Client: My target is an XRE family DNA-binding transcriptional regulator from Saccharopolyspora, possibly just one domain of it. The binder is an antibody Fv.

Target sequence: MYWNLRLVAARRGIFTKGELQRLLTERGYELSDATTSRLWSHQPHSVKLSELDGFCTVLGCGVNELLSRKPATIPVPGDAAPASSRARGGDQ

Starting design: VH: QVQLQQSGPEDVKPGASVKISCKASGYSESFDDQIFNWVKQSPGKGLEWLAHIYVAIDTAYNPSLKSRATLTVDKSSSTVYLELRSLTSEDSSVYYCARMGKSDDSAGMAYWGQGTTVTVSS VL: DIVMTQTPSSLPVSLGDQASISCRSSQSIYTGPYVSKFEWYLQKPGQSPKLLIYKISNRASGVPDRFSGSGSGTDFTLKISRVEAEDLGIYYCFQQYGSRGTFGAGTKLELK

Folding the sequences together gives this model.
Amino acid sequence: MYWNLRLVAARRGIFTKGELQRLLTERGYELSDATTSRLWSHQPHSVKLSELDGFCTVLGCGVNELLSRKPATIPVPGDAAPASSRARGGDQ
Amino acid sequence: QVQLQQSGPEDVKPGASVKISCKASGYSESFDDQIFNWVKQSPGKGLEWLAHIYVAIDTAYNPSLKSRATLTVDKSSSTVYLELRSLTSEDSSVYYCARMGKSDDSAGMAYWGQGTTVTVSS
Amino acid sequence: DIVMTQTPSSLPVSLGDQASISCRSSQSIYTGPYVSKFEWYLQKPGQSPKLLIYKISNRASGVPDRFSGSGSGTDFTLKISRVEAEDLGIYYCFQQYGSRGTFGAGTKLELK
Repeated sequence: MYWNLRLVAARRGIFTKGELQRLLTERGYELSDATTSRLWSHQPHSVKLSELDGFCTVLGCGVNELLSRKPATIPVPGDAAPASSRARGGDQ
Repeated sequence: QVQLQQSGPEDVKPGASVKISCKASGYSESFDDQIFNWVKQSPGKGLEWLAHIYVAIDTAYNPSLKSRATLTVDKSSSTVYLELRSLTSEDSSVYYCARMGKSDDSAGMAYWGQGTTVTVSS
Repeated sequence: DIVMTQTPSSLPVSLGDQASISCRSSQSIYTGPYVSKFEWYLQKPGQSPKLLIYKISNRASGVPDRFSGSGSGTDFTLKISRVEAEDLGIYYCFQQYGSRGTFGAGTKLELK
């Protein structure tokens, strides 16, 4: 199972945990700095349903984009060649 | 302070490939969290955004590259590479690497390399 | 594709003048599913570009307060309250939409 939060956020122009946390707060979702950092920087062992709801709401995505059994493929505006599977350098 | 050092000038024939390097130093963040852009400037013309790499996460390319470009990294040397293939005279330009600034808000391309001149001549 | 239209293409000034540079985007920063960001850059002769303004109106580190950015939607303006010799060069607007970006064609700020 793959956790794709940073990829989904990056494709929407959100490049930092601070940006994401601010958008969550604006929509009424309060995550601690520690929780946001864990979910942003790592492959978590677990994710709460309330956290998933917040991410899907803010990112305008389905749960199936955040969690996948295979490496994710996410649409890019202008529909250039998909880059995610080629560019993952893989040390994370 | 952050510095970006690019590889030197390239003189090549049409149809060849080049690989331009951009070495980052003086940063305190993890290299994996850094975002680099490549920007082209043709002689007497403006800036053109070419490509984006969020190290360890994603890449995006300007469609104008027609799939002729590849971004790669070498984490041990803190270096990002732009490879351009099947070069034509229209690829003769200065190529800049730029790094997104340290900010909670993604403060734009705050740090720039010195540019790498590529000349494609028959 | 987003098109950024800068006006004027050349702006002759005397030192001490106020200068105003406009940029119009073909796509509103509020339209579409992805985050959009708007920035201004300066390229002095023989130098790499330099970030001036990010998020429409925020001055980058070390940028003097005579530079100000404003705008919303599709229309953006960079103002220089009193032009100094170090301000001469080519100004570019830039819009990032998702992970992709587009520069305007540039405005050359030059002495009369």

Where is the site?

Consultant: It spans the target's helical residues Arg6, Leu7, Ala10, Arg11, Arg12 and Glu19, and the loop from Gly13 to Thr16. Binder residues carry VH or VL here, and unmarked ones are the target's. Numbering runs sequentially along each chain. All structures, and the binding verdicts drawn from them, are computed rather than measured.

Client: How does a variant with VH A56H, D58V and Y61H alter the interaction? VH Asp58 lies against Leu7 and salt-bridges Arg11, while the other two have no regular partner.

Consultant: The predicted interaction is greatly diminished, so the start remains the template, our best design so far. No reliable pose emerges. Losing the charge pair is a plausible cause, but the swaps cannot be separated.

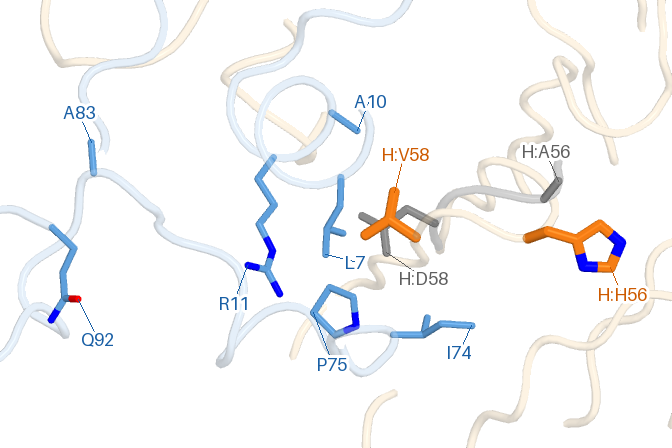
VH D58V and A56H are shown with target Leu7, Ala10 and Arg11, old side chains in gray, new ones in orange and target residues in blue. Throughout, dashed lines are the polar contacts of just the one model drawn; the discussion ignores those that don't recur across predictions.

Client: What would you anticipate from VH Y54E? The tyrosine rests on Ala10 and Phe15 and hydrogen-bonds to Arg6 and the Phe15 backbone.

Consultant: A steep decline in predicted binding, with no convincing placement. Glutamate could in principle pair with Arg6, but it probably cannot replace a ring covering that nonpolar patch.

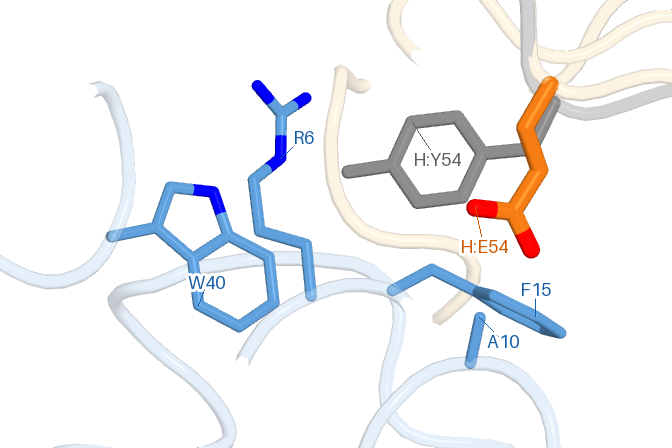
VH Y54E is laid onto the template's pose beside target Arg6, Ala10, Phe15 and Trp40.

Client: Does VH Y54D with S103T strengthen or weaken the complex? It replaces the same tyrosine, plus a serine that grazes Thr16.

Consultant: It is predicted to weaken it severely, leaving the pose uncertain. Although this variant has two swaps, it fits the idea that a small acid is a poor substitute for the ring.

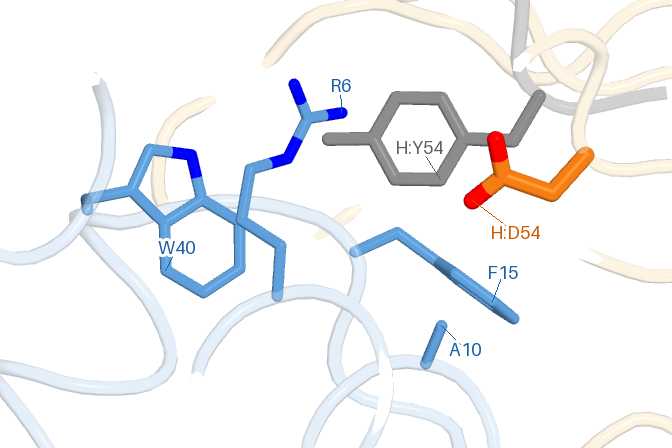
VH Y54D is shown with target Arg6, Ala10, Phe15 and Trp40.

Client: VH Asp32 touches Gln92, the target's last residue. How does D32E alter the interaction?

Consultant: The modelled interaction is about unaltered, and the template stays. The pose moves and the glutamate finds no lasting partner, suggesting that this contact with the tail matters little.

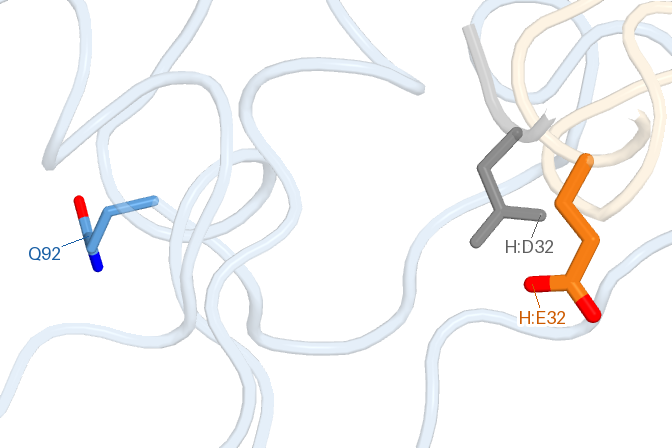
VH D32E is shown with target Gln92.

Client: What should I expect from VH D105F with VL V35G? The aspartate salt-bridges Arg22. The valine sits against Gly13 and Ile14, its backbone hydrogen-bonded to that of Arg12.

Consultant: A large decline in computed binding, without a dependable pose. Glycine may loosen the loop and give up packing, or phenylalanine may suit the charged surroundings poorly.

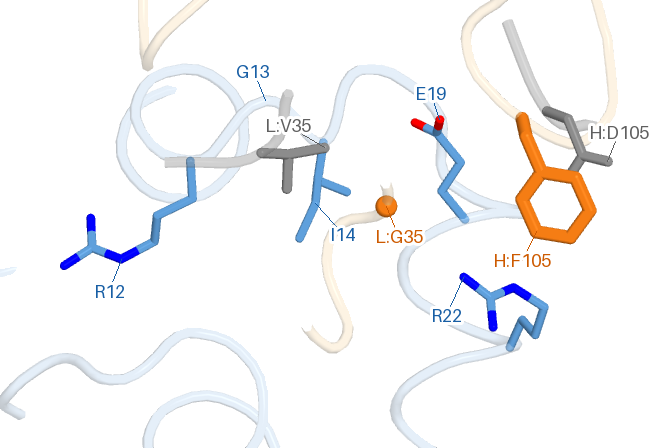
VH D105F and VL V35G are shown with target Arg12, Gly13, Ile14, Glu19 and Arg22.

Client: Do VL K37Y and Y97R strengthen or weaken the complex? The lysine bonds to the Gly13 backbone and pairs with Glu19, while VL Tyr97 has no consistent contact.

Consultant: Neither, by prediction, so the template stands. VL Tyr37 keeps the Gly13 bond without the salt bridge, and VL Arg97 stays unengaged. In the shifted pose, VL Tyr34 replaces VL Arg100 in bonding to the Pro77 backbone, VH Asp105 leaves Arg22, and VL Gln96 leaves Phe15. Those salt bridges appear dispensable or compensated.

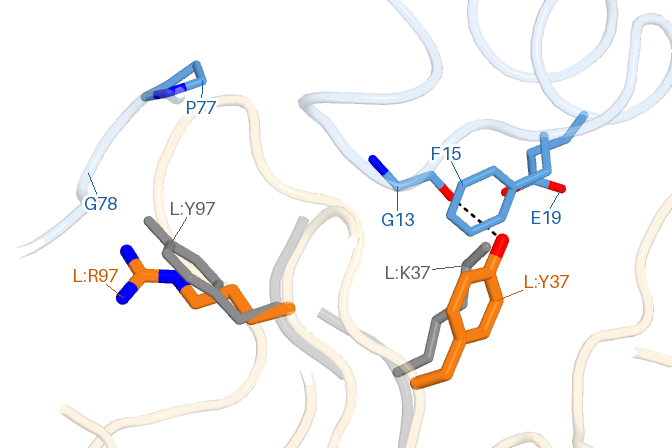
VL K37Y and Y97R are shown with target Gly13, Phe15, Glu19 and Pro77.

Client: How do VH D33T and I57S alter the interaction? The aspartate salt-bridges Arg6, and the isoleucine leans on Arg6 and Leu7.

Consultant: It is predicted to be sharply diminished, with no trustworthy pose. Small polar residues probably surrender both charge pairing and nonpolar cover on this helix, though either loss could dominate.

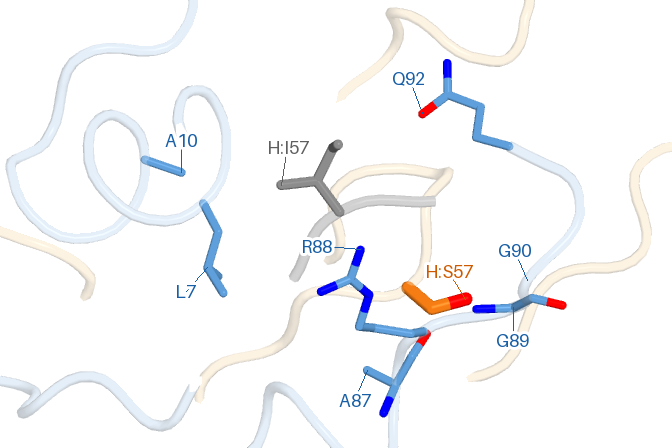
VH I57S is laid onto the template's pose near target Leu7, Ala10 and tail residues including Arg88.

Client: What would you anticipate from VL G32Y and K37R? The glycine has no regular contact, and the lysine holds Gly13 and Glu19.

Consultant: An improvement in predicted binding, and this variant becomes the template. VL Tyr32 lies against Arg27 and hydrogen-bonds to the Thr57 backbone, while VL Arg37 meets Phe15. The pose adjusts, bringing VL Pro33 onto Arg12, Leu59 and Gly60, although some contacts with Gly13, Glu19 and Pro77 go. The broader footprint may explain the gain, but neither swap earns sole credit.

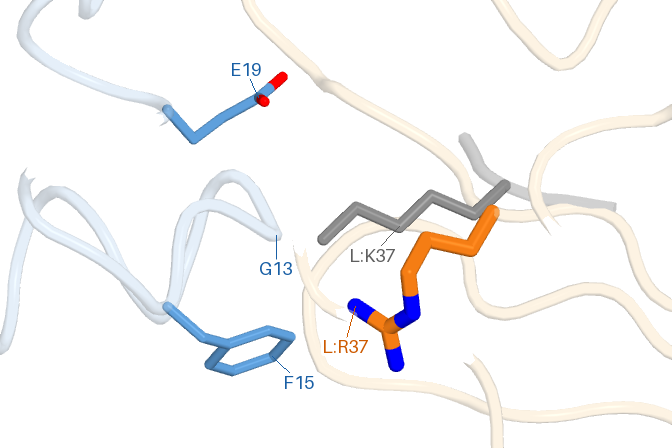
VL K37R is shown with target Gly13, Phe15 and Glu19.

Client: Do VH D104E and D105I with VL V35T strengthen or weaken that complex? VH Asp104 skims Thr16, Glu19 and Arg22, and VH Asp105 pairs with Arg22 near the like-charged Glu19. VL Val35 holds Ile14 and the Arg12 backbone.

Consultant: They weaken it greatly in the prediction. The pose moves, VL Thr35 keeps the valine's contacts, and the VH Glu104 backbone bonds to Thr16, but VH Ile105 disengages. Losing a polar partner for this charged patch may be the cost, though that is not isolated.

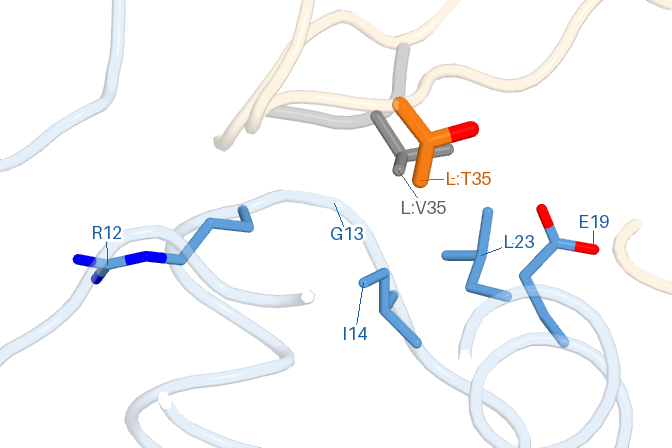
VL V35T is shown with target Arg12, Gly13, Ile14, Glu19 and Leu23.

Client: How do VL Q96D and S99W alter the interaction? The glutamine rests on Phe15, and the serine brushes Ala10, Arg11 and Val76.

Consultant: The computed interaction is much diminished. VL Trp99 presses against Ala10, Arg11 and Phe15, but VL Asp96 hardly reaches Phe15. The shifted pose also separates VH His52 from Phe15 and VL Tyr32 from Arg27, and breaks the VL Val35 bond to Arg12. The bulky ring may displace its neighbours, or the acid may sit badly beside Phe15.

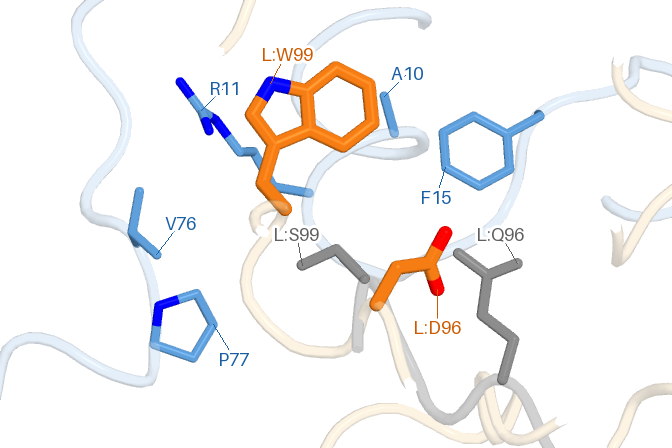
VL S99W and Q96D are shown with target Ala10, Arg11, Phe15 and Val76.

Client: What would you expect from VH D33Q with VL R37V and Q96F? The aspartate pairs with Arg6, and both VL residues touch Phe15.

Consultant: A decline in predicted binding. VH Gln33 hydrogen-bonds to Arg6 without a charge pair, VL Phe96 keeps contact with Phe15, and VL Val37 only grazes Gly13. As the pose changes, VH Tyr54 loses its Arg6 bond, and VL Lys55 pairs with Glu19 but nears the positive Arg22. A looser hold on Arg6 and shorter reach at VL position 37 may both contribute.

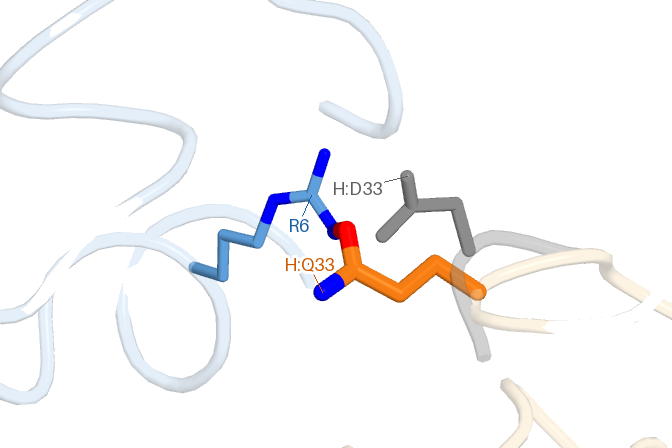
VH D33Q is shown with target Arg6, the old binder laid onto the new pose.

Client: Do VH Y54F and VL Y34T strengthen or weaken the complex? VH Tyr54 engages Arg6, Ala10 and Phe15, while VL Tyr34 lies against Arg12 and Pro77.

Consultant: They are predicted to weaken it. VH Phe54 keeps the packing but cannot make the hydroxyl's hydrogen bonds, and VL Thr34 scarcely reaches Arg12. The altered pose again puts VL Lys55 near Arg22. Either swap could be responsible.

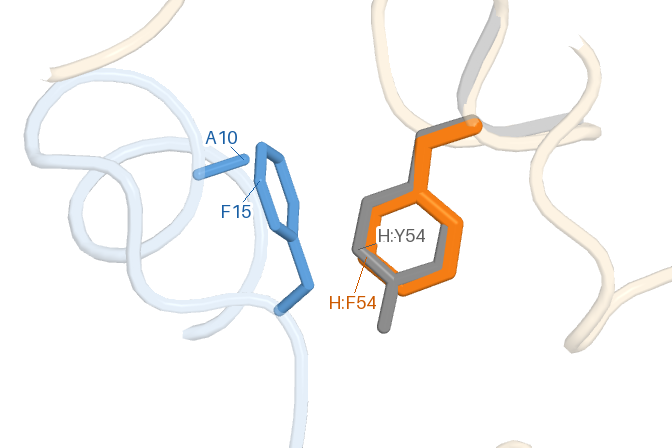
VH Y54F is shown with target Ala10 and Phe15, the old binder laid onto the new pose.

Client: How does VH S103E with VL T31D and S99T alter the interaction? VH Ser103 grazes Thr16, VL Thr31 has no stable partner, and VL Ser99 brushes Ala10, Arg11 and Val76.

Consultant: The predicted interaction is enhanced, making this variant the template. The pose shifts and VL Thr99 settles against Arg11, while neither new acid makes a lasting contact. Threonine's extra methyl may improve the fit, and the acids may complement the arginine-rich target at a distance, but their shares are unknown.

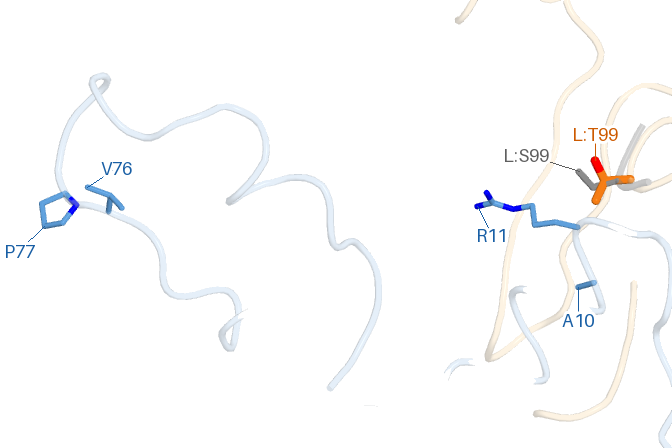
VL S99T is shown with target Ala10, Arg11, Val76 and Pro77.

Client: VH Lys102 has no consistent target contact. What would you anticipate from K102L?

Consultant: An improvement in modelled binding, so the swap joins the template. The leucine only skims Thr16, but in the adjusted pose VH Ser106 hydrogen-bonds to Glu19. The benefit is probably indirect, from reshaping the loop or removing a positive charge near an arginine-rich surface.

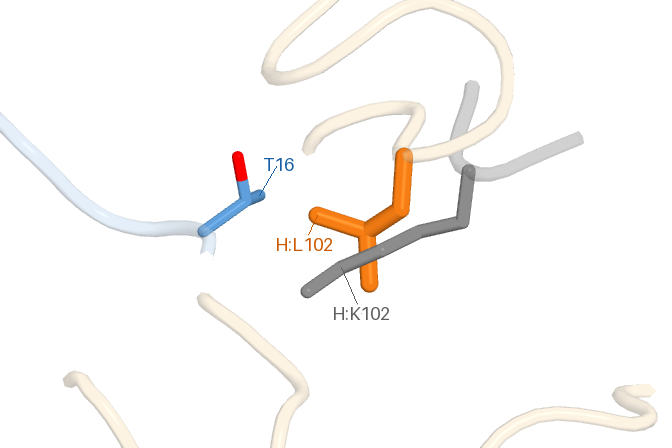
VH K102L is shown with target Thr16.

Client: Does VH D104Y strengthen or weaken the complex? In this template the aspartate has no regular partner.

Consultant: It weakens the predicted complex. The tyrosine finds no partner either, so direct contacts do not explain this. The pose shifts VL Lys55 toward Arg22, which could add repulsion.

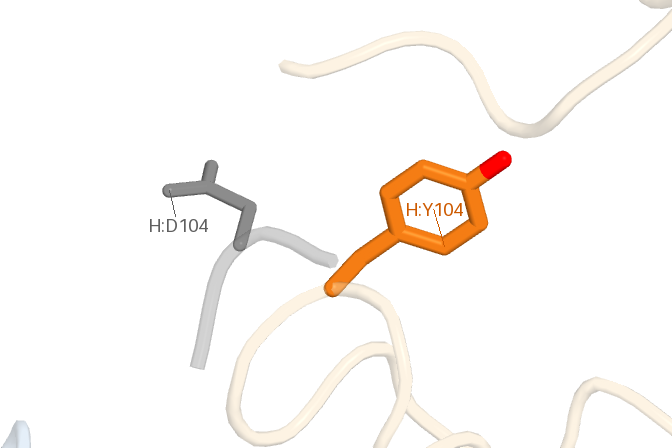
VH D104Y is shown with no target residue close enough to draw.

Client: How do VH Y54F and D104Y with VL Y30D alter the interaction? Of the old residues, only VH Tyr54 steadily engages the target, at Arg6, Ala10 and Phe15.

Consultant: The predicted interaction is diminished. The pose moves, VH Phe54 again packs without hydrogen bonds, and the other two remain unengaged. Since VH D104Y is unfavorable alone, the missing hydroxyl cannot be singled out.

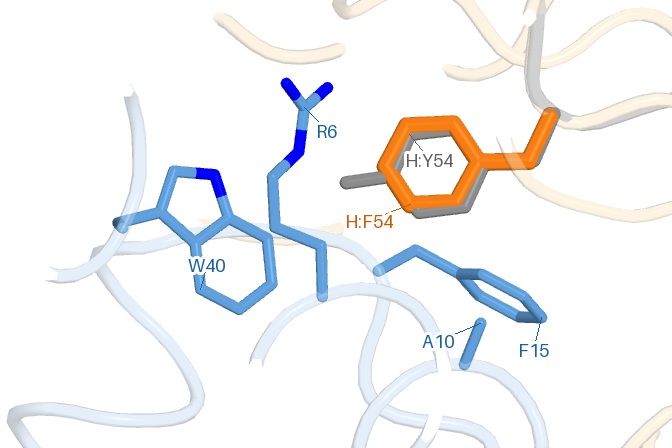
VH Y54F is shown with target Arg6, Ala10, Phe15 and Trp40, the old binder laid onto the new pose.

Client: Which design is best overall?

Consultant: The template carrying VH K102L and S103E with VL T31D, G32Y, K37R and S99T. Its predicted binding is far better than the start's, with moderate confidence in the modelled interface.

Final design: VH: QVQLQQSGPEDVKPGASVKISCKASGYSESFDDQIFNWVKQSPGKGLEWLAHIYVAIDTAYNPSLKSRATLTVDKSSSTVYLELRSLTSEDSSVYYCARMGLEDDSAGMAYWGQGTTVTVSS VL: DIVMTQTPSSLPVSLGDQASISCRSSQSIYDYPYVSRFEWYLQKPGQSPKLLIYKISNRASGVPDRFSGSGSGTDFTLKISRVEAEDLGIYYCFQQYGTRGTFGAGTKLELK

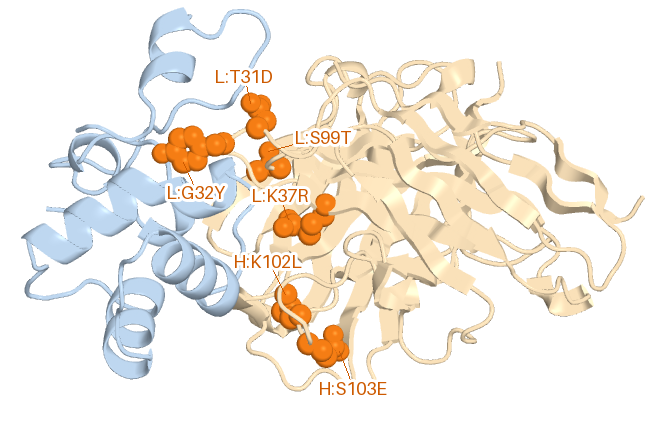
The whole final complex is shown with the target pale blue, the binder pale orange and side chains that differ from the start as orange spheres.

Client: What does this target want from a binder?

Consultant: The predictions favor surrounding Phe15 with VH Ile35, His52, Tyr54 and Met100 and VL Arg37. The clearest preference is for a ring at VH position 54, probably tyrosine for its hydrogen bonds. They also favor acids at VH positions 33 and 58, facing Arg6 and Arg11, with nonpolar VH Ile57 against Leu7, though that evidence comes from combined swaps.

On VL, the favored design extends Tyr32 and Pro33 toward the target's Arg27 and Leu59. It keeps VL Tyr34 and Val35 along Arg12 and Ile14, and fits a compact VL Thr99 against Arg11. Glu19 meets polar partners in VL Arg37 and VH Ser106, while VH Asp105 now hydrogen-bonds to Thr16. Nearby, leucine is preferred to lysine at VH position 102.

The predictions argue against an acid at VH position 54 and tyrosine at VH position 104. More tentatively, they disfavor hydrophobic residues at VH position 105, and tryptophan at VL position 99 combined with an acid beside Phe15.